Interviewer: The target is a bacterial CooT family nickel-binding protein.

Target sequence: MCLANIYQSGRAGKPLVKSVAYLRINGNRIVAENLTGETEVMQAKINEIDFMNSDVFVDELAPESSKYGIEERK

Starting minibinder: QNKSSAVYFFIMHLFQHIQEGREIMKKKGKEEEFEKLVREINPEILEPIKKGDEEEAMKAAEKAMDRIAKIVD

Structure prediction before any mutation:
Amino acid sequence: MCLANIYQSGRAGKPLVKSVAYLRINGNRIVAENLTGETEVMQAKINEIDFMNSDVFVDELAPESSKYGIEERK
Amino acid sequence: QNKSSAVYFFIMHLFQHIQEGREIMKKKGKEEEFEKLVREINPEILEPIKKGDEEEAMKAAEKAMDRIAKIVD
């Protein structure tokens, strides 16, 4: 059974998504689904694909855009 | 919006196709030739994926599977 793992480039070697059976790409939105129907949605760009090892490396786009100035809580 | 899911199919098919072709070429003692082909195929598929051009990525993946089928034949 050939499944892909998705990793974030530059972070410690834990996969972001493991055992991906279906991968949908729409612009900067990636939807990864495993064989049990579980899905993971991420905003990321594909950086590299290692076809020999079935690894996909992405650069996750910053979900931190909200870190600036929405509410100032202490 | 019921857009095509073809992109996810080509990736899984391509990974499986590459594994099968690698095993065939390995038995023939030609694994290096197969690896050269995969290195050529990689940017042809990766570039459209990076652009988000789903149709181009799917076409490149199908073309790559055809090239793999020919080399293992």
């Amino acid at each position: 059974m050939c499944l892909a793992n998705i990793y974030q480039s530059g972070r410690a070697g834990k996969p972001l998504v493991k055992s991906v059976a279906y991968l949908r790409i729409n612009g900067n939105r990636i939807v990864a689904e495993n064989l049990t129907g579980e899905t993971e949605v991420m905003q990321a760009k594909i950086n590299e694909i290692d076809f020999m090892n079935s690894d996909v490396f992405v650069d996750e786009l910053a979900p931190e855009s909200s870190k600036y100035g929405i509410e100032e809580r202490k | 919006q019921n857009k095509s899911s073809a992109v996810y199919f080509f990736i899984m098919h391509l990974f499986q196709h590459i594994q099968e072709g690698r095993e065939i070429m390995k038995k023939k003692g030609k694994e290096e030739e197969f690896e050269k082909l995969v290195r050529e195929i990689n940017p042809e598929i990766l570039e459209p994926i990076k652009k988000g051009d789903e149709e181009e990525a799917m076409k490149a993946a199908e073309k790559a599977m055809d090239r793999i089928a020919k080399i293992v034949d």

Designer: Every structure and every effect on binding described here is predicted by computation, not measured.

Interviewer: What does Val38→Pro/Leu46→Arg do to the binder?

Designer: It is predicted to be severely damaging, so the starting design stays as the reference. Val38 rests against target Met52, and Leu46 against target Glu48 and Ile49. The variant has no reliable placement. Proline may disrupt the second helix, and arginine adds charge at a partly nonpolar contact.

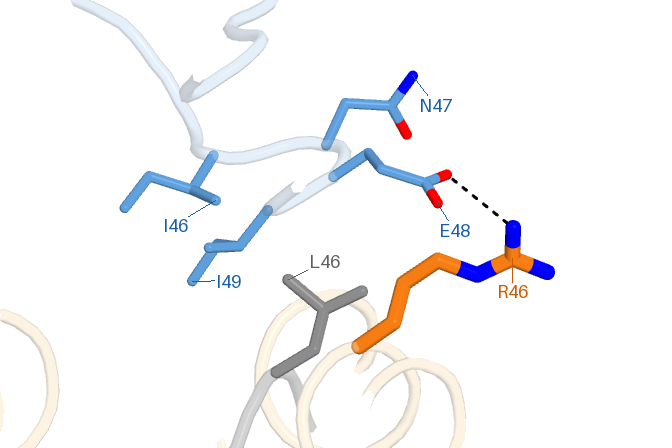
Leu46→Arg near target residues Ile46 to Ile49, with the old side chain gray, the new one orange and the target's residues blue. Throughout, dashed lines are the polar contacts of just the one model drawn; the text follows the consensus of the predictions, so the two can differ.

Interviewer: And Ser5→Gly/Ile11→Leu/Phe15→Leu?

Designer: This is predicted to be advantageous and becomes the reference. Gly5 grazes target Ile25 and Asn26. Leu11 keeps target Leu23, adds Ala4 and Phe51, and forms a backbone hydrogen bond with Ala21. Leu15 keeps target Phe51 and Ser54, trading Ala4 and Ile49 for Cys2. Binder Val7 and Phe9 gain backbone hydrogen bonds to target Ile25 and Leu23, respectively. Better strand pairing may explain the gain, though no single swap can take credit.

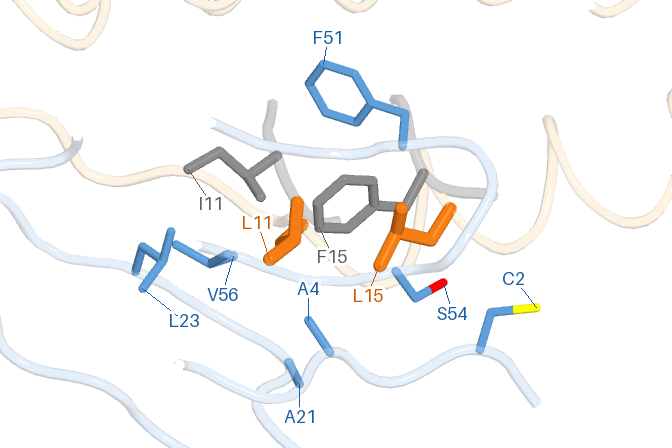
Phe15→Leu and Ile11→Leu with target Cys2, Ala4, Ala21, Leu23 and Phe51.

Interviewer: How about Ala6→Glu/Leu14→Ile?

Designer: The pair is predicted to be advantageous, and both swaps join the reference. Position 6 still meets target Asn26 and position 14 target Phe51, while binder Leu11 loses target Ala4. Glutamate may suit its polar neighbour, but the contacts don't explain the gain.

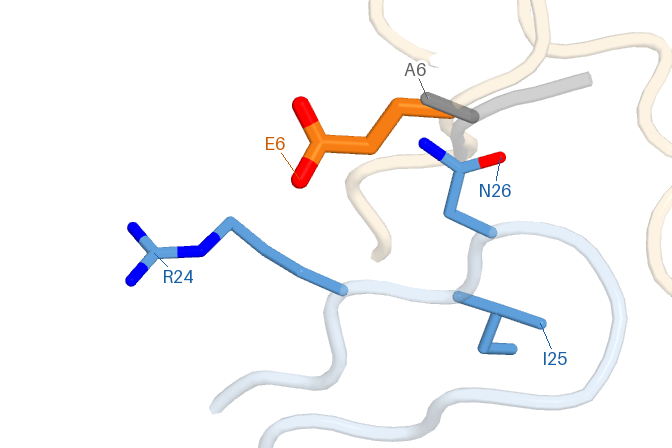
Ala6→Glu beside target Arg24, Ile25 and Asn26.

Interviewer: What comes of Leu15→Trp/Ile49→Gln?

Designer: It is predicted to be very damaging. Leu15 nestles among target Cys2, Leu3, Ala4, Phe51 and Ser54, while binder Ile49 brushes target Ile25, Ile46 and Ile49. No dependable complex emerges. Tryptophan may be too bulky, or glutamine too polar.

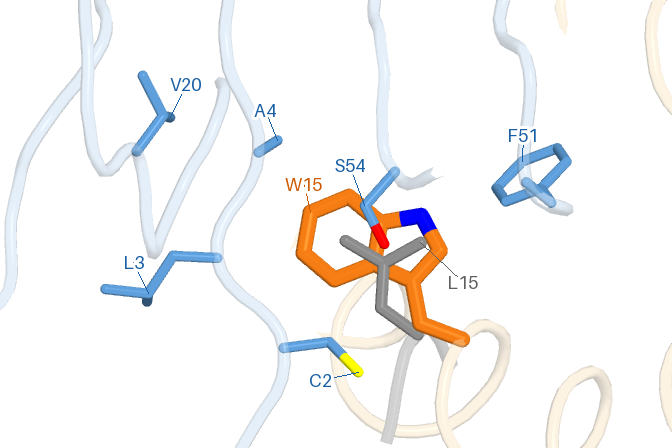
Leu15→Trp among target Cys2, Leu3, Ala4, Phe51 and Ser54.

Interviewer: And Glu6→Tyr/Ile18→Val?

Designer: That is predicted to be damaging. Tyr6 reaches beyond target Asn26 to Arg24 and Ile25, and Val18 retains target Phe51 and Met52. The added contacts may not repay the loss of a negative charge near target Arg24, or of bulk at binder position 18.

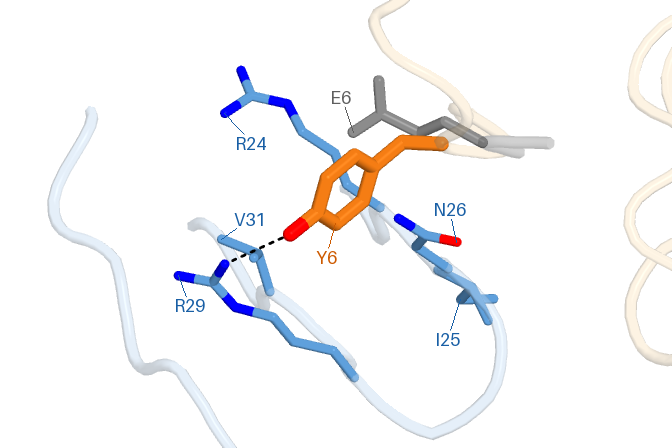
Glu6→Tyr with target Arg24, Ile25, Asn26 and Arg29.

Interviewer: What about Lys3→Leu/Gly5→Tyr?

Designer: Together they are predicted to be highly damaging. In the binder's opening loop, Lys3 has no lasting partner and Gly5 only skims target Ile25 and Asn26. The variant's placement is uncertain. Perhaps the loop needs glycine's flexibility or lysine's polarity.

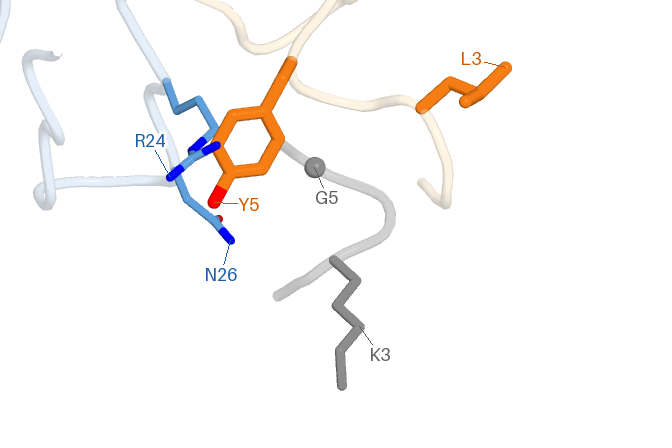
Gly5→Tyr and Lys3→Leu, overlaid on the reference pose, near target Arg24 and Asn26.

Interviewer: How does Glu6→Arg/Phe10→Gly/Leu11→Ile fare?

Designer: The effect is predicted to be severely damaging. Arg6 loses target Asn26, Gly10 only grazes target Tyr22 where phenylalanine lay against it, and Ile11 keeps target Leu23 but loses the backbone bond to Ala21. Binder Val7's bond to target Ile25 also goes. Glycine is a poor strand former and arginine may repel target Arg24, so either could loosen the pairing.

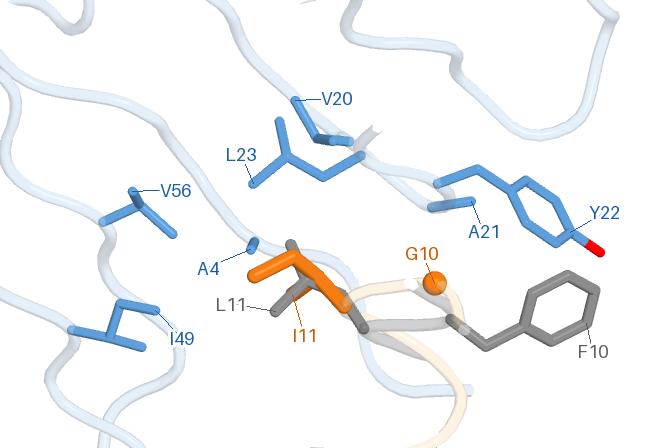
Leu11→Ile and Phe10→Gly with target Ala4, Ala21, Tyr22 and Leu23.

Interviewer: And Glu6→Arg/Phe34→Ser?

Designer: This too is predicted to be very damaging. In the reference, Glu6 meets target Asn26 and Phe34 meets target Met52; the variant finds no convincing fit. Arginine is again suspect, but serine also removes a large nonpolar partner for the methionine.

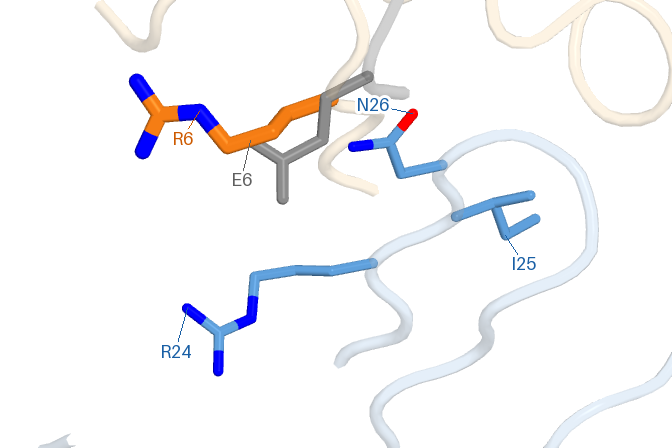
Glu6→Arg near target Arg24, Ile25 and Asn26.

Interviewer: What happens with Phe9→Leu/Met12→Tyr/Ile18→Val?

Designer: They are predicted to be tolerated, with little change, so the reference stands. Leu9 keeps the backbone bond to target Leu23 and also leans on it. Tyr12 keeps the bond to target Ala21, exchanging Met1, Leu3 and Leu35 for Tyr22. Val18 retains target Phe51 and Met52. Backbone bonds can survive side-chain changes, which may explain the tolerance. Valine's presence here also hints that Tyr6 was the earlier problem.

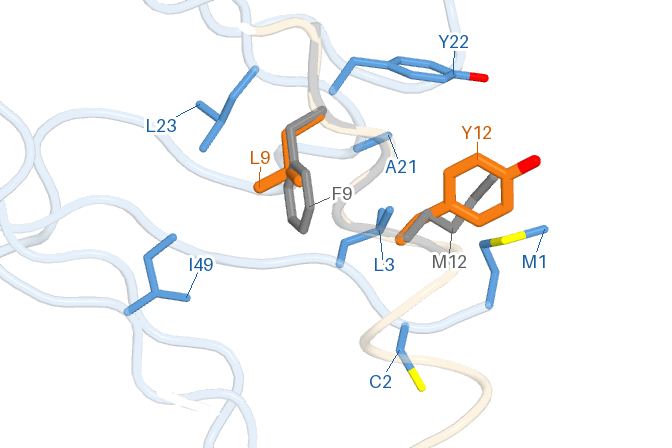
Met12→Tyr and Phe9→Leu with target Met1, Leu3, Ala21, Tyr22 and Leu23.

Interviewer: And Asn2→Tyr/Leu15→His?

Designer: The variant is predicted to be damaging. Neither residue at position 2 engages the target steadily. His15 keeps target Cys2 and Ser54 and adds Asn53, but loses Leu3, Ala4 and Phe51. A polar ring probably suits this patch less than leucine does, even though binder Phe9 and Leu11 now reach target Phe51.

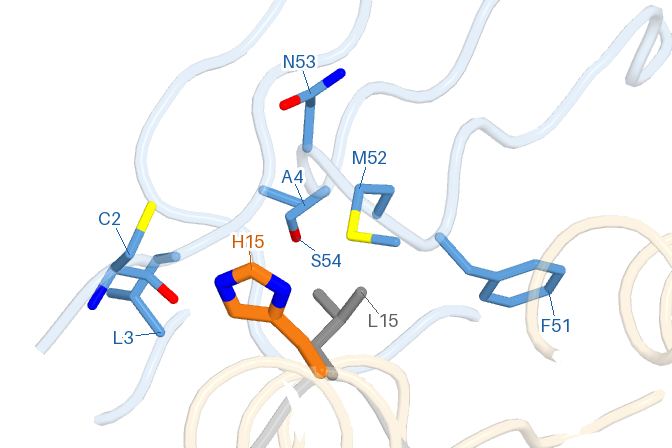
Leu15→His among target Cys2, Leu3, Ala4, Phe51, Asn53 and Ser54.

Interviewer: What about Asn2→Ile/Phe9→Tyr?

Designer: That pair is predicted to be strongly damaging. Position 2 stays unengaged, while Tyr9 keeps the backbone bond to target Leu23 and adds contact with Ile25. The contacts don't account for the loss, though a hydroxyl in nonpolar surroundings could be costly.

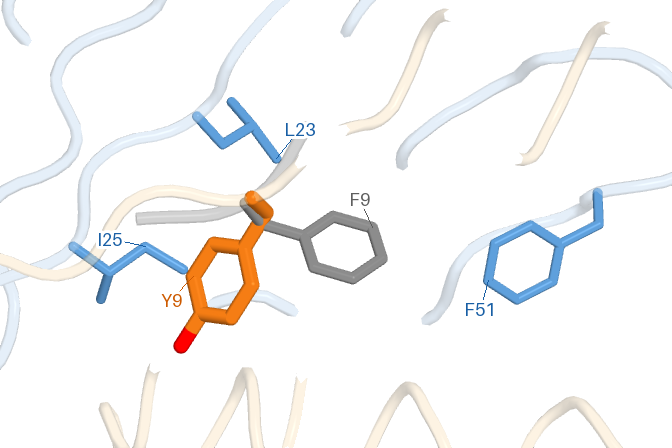
Phe9→Tyr with target Leu23, Ile25 and Phe51.

Interviewer: How does Arg22→Asn/Ile49→Pro do?

Designer: It is predicted to be severely damaging. Arg22 lies against target Met52, and binder Ile49 lightly touches the target's isoleucine patch. No trustworthy arrangement remains. Asparagine may be too short to reach, and proline may distort the second helix.

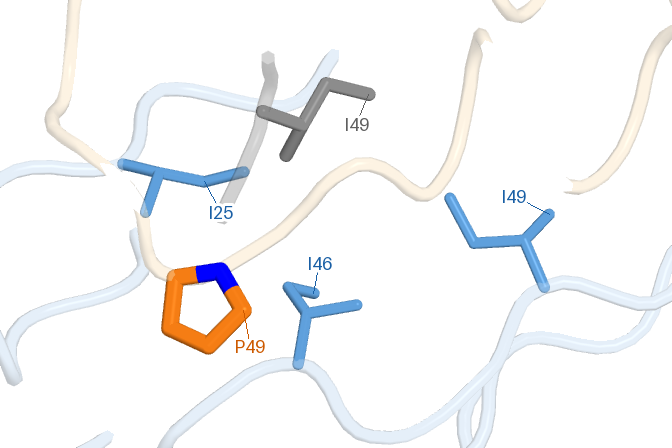
Ile49→Pro, overlaid on the reference pose, near target Ile25, Ile46 and Ile49.

Interviewer: And Phe9→Val/Ile18→Tyr/Asn42→Trp?

Designer: These are predicted to be highly damaging. Phe9 pairs with target Leu23, Ile18 and Asn42 both contact target Phe51, and Asn42 hydrogen-bonds to the backbone of target Ile49. The variant cannot be placed reliably. The large new rings may crowd target Phe51, although valine could contribute.

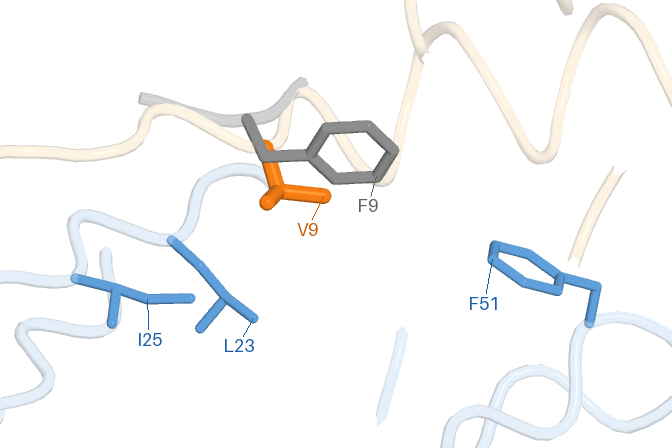
Phe9→Val with target Leu23, Ile25 and Phe51.

Interviewer: What of Lys3→Arg/Glu6→Gln/Met12→Phe?

Designer: This set is predicted to be tolerated, essentially neutral, and isn't carried forward. Position 3 remains free, and Gln6 keeps target Asn26, suggesting that a negative charge is dispensable. Like tyrosine, Phe12 preserves the bond to target Ala21 and trades Met1, Leu3 and Leu35 for Tyr22.

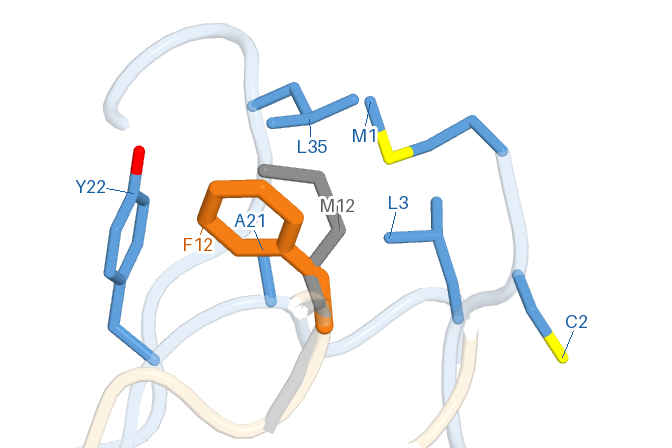
Met12→Phe with target Met1, Leu3, Ala21, Tyr22 and Leu35.

Interviewer: And Lys30→Arg/Asn42→Ser?

Designer: The combination is predicted to be advantageous and becomes the reference. Position 30 has no steady partner on the target either way. Ser42 keeps target Phe51 but gives up the hydrogen bond to target Ile49. A smaller side chain might fit more easily, or arginine might steady the helix, but the contacts leave the gain unexplained.

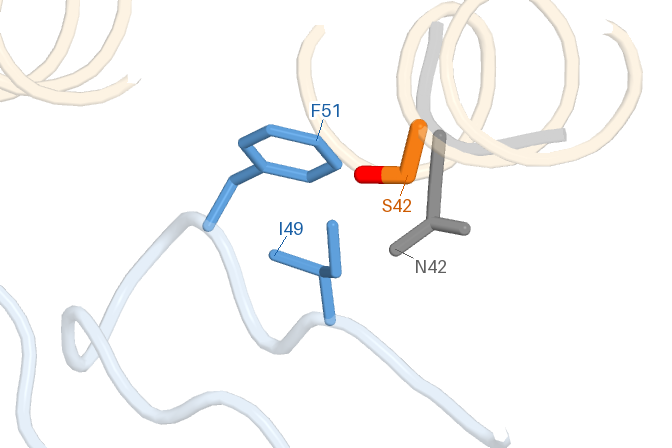
Asn42→Ser beside target Ile49 and Phe51.

Interviewer: What does Gln19→Lys/Glu35→Met/Glu55→Arg do?

Designer: It is predicted to be damaging. Position 19 still meets target Cys2, position 35 still meets target Met52, and position 55, in the third helix, stays unengaged. Those contacts offer no explanation, but each swap makes the binder more positive, which may matter.

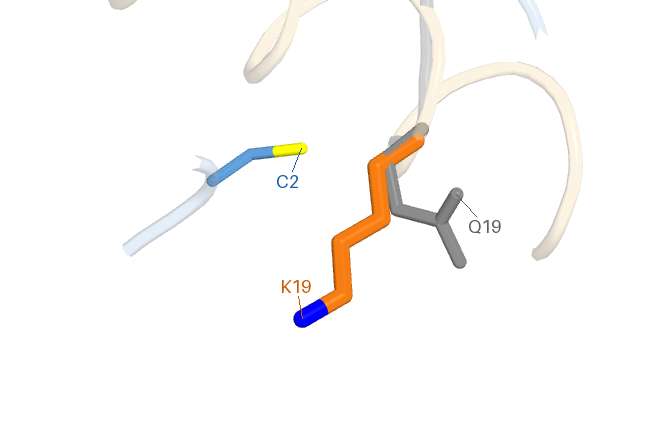
Gln19→Lys beside target Cys2.

Interviewer: Which design is best overall?

Designer: The one carrying Ser5→Gly/Ala6→Glu/Ile11→Leu/Leu14→Ile/Phe15→Leu/Lys30→Arg/Asn42→Ser. Together these swaps are predicted to be highly advantageous over the start, with a confidently modelled interface.

Its sequence: QNKSGEVYFFLMHILQHIQEGREIMKKKGREEEFEKLVREISPEILEPIKKGDEEEAMKAAEKAMDRIAKIVD

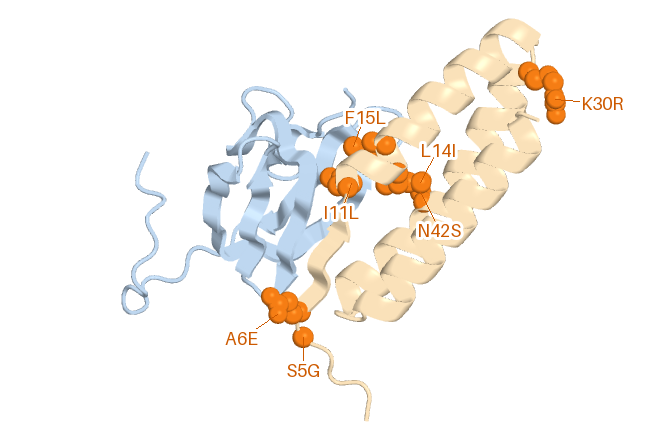
The whole final complex, with the target pale blue, the binder pale orange and side chains that differ from the start as orange spheres.

Interviewer: What does this target want from a binder?

Designer: The predictions favor backbone pairing along the target's strand: binder Val7 with target Ile25, Phe9 with target Leu23, and Leu11 and Met12 with target Ala21. Alongside, they favor glutamate or glutamine at binder position 6 and Phe10 against target Tyr22. Position 9 accepts phenylalanine or leucine, and position 12 methionine, phenylalanine or tyrosine.

They also favor surrounding target Phe51 with medium-sized aliphatic side chains, binder Ile14, Leu15, Ile18 and Ile45, plus the small Ser42. Binder Arg22, Glu35 and Val38 cover target Met52, and binder Lys50 hydrogen-bonds to the backbone of target Asn47.

Because the swaps come in groups, the warnings are tentative. In the binder, the predictions disfavor proline in the second helix, tyrosine at 5 or 9, arginine or tyrosine at 6, glycine at 10, bulky or polar rings at 15, 18 and 42, and short polar replacements at 22 and 34.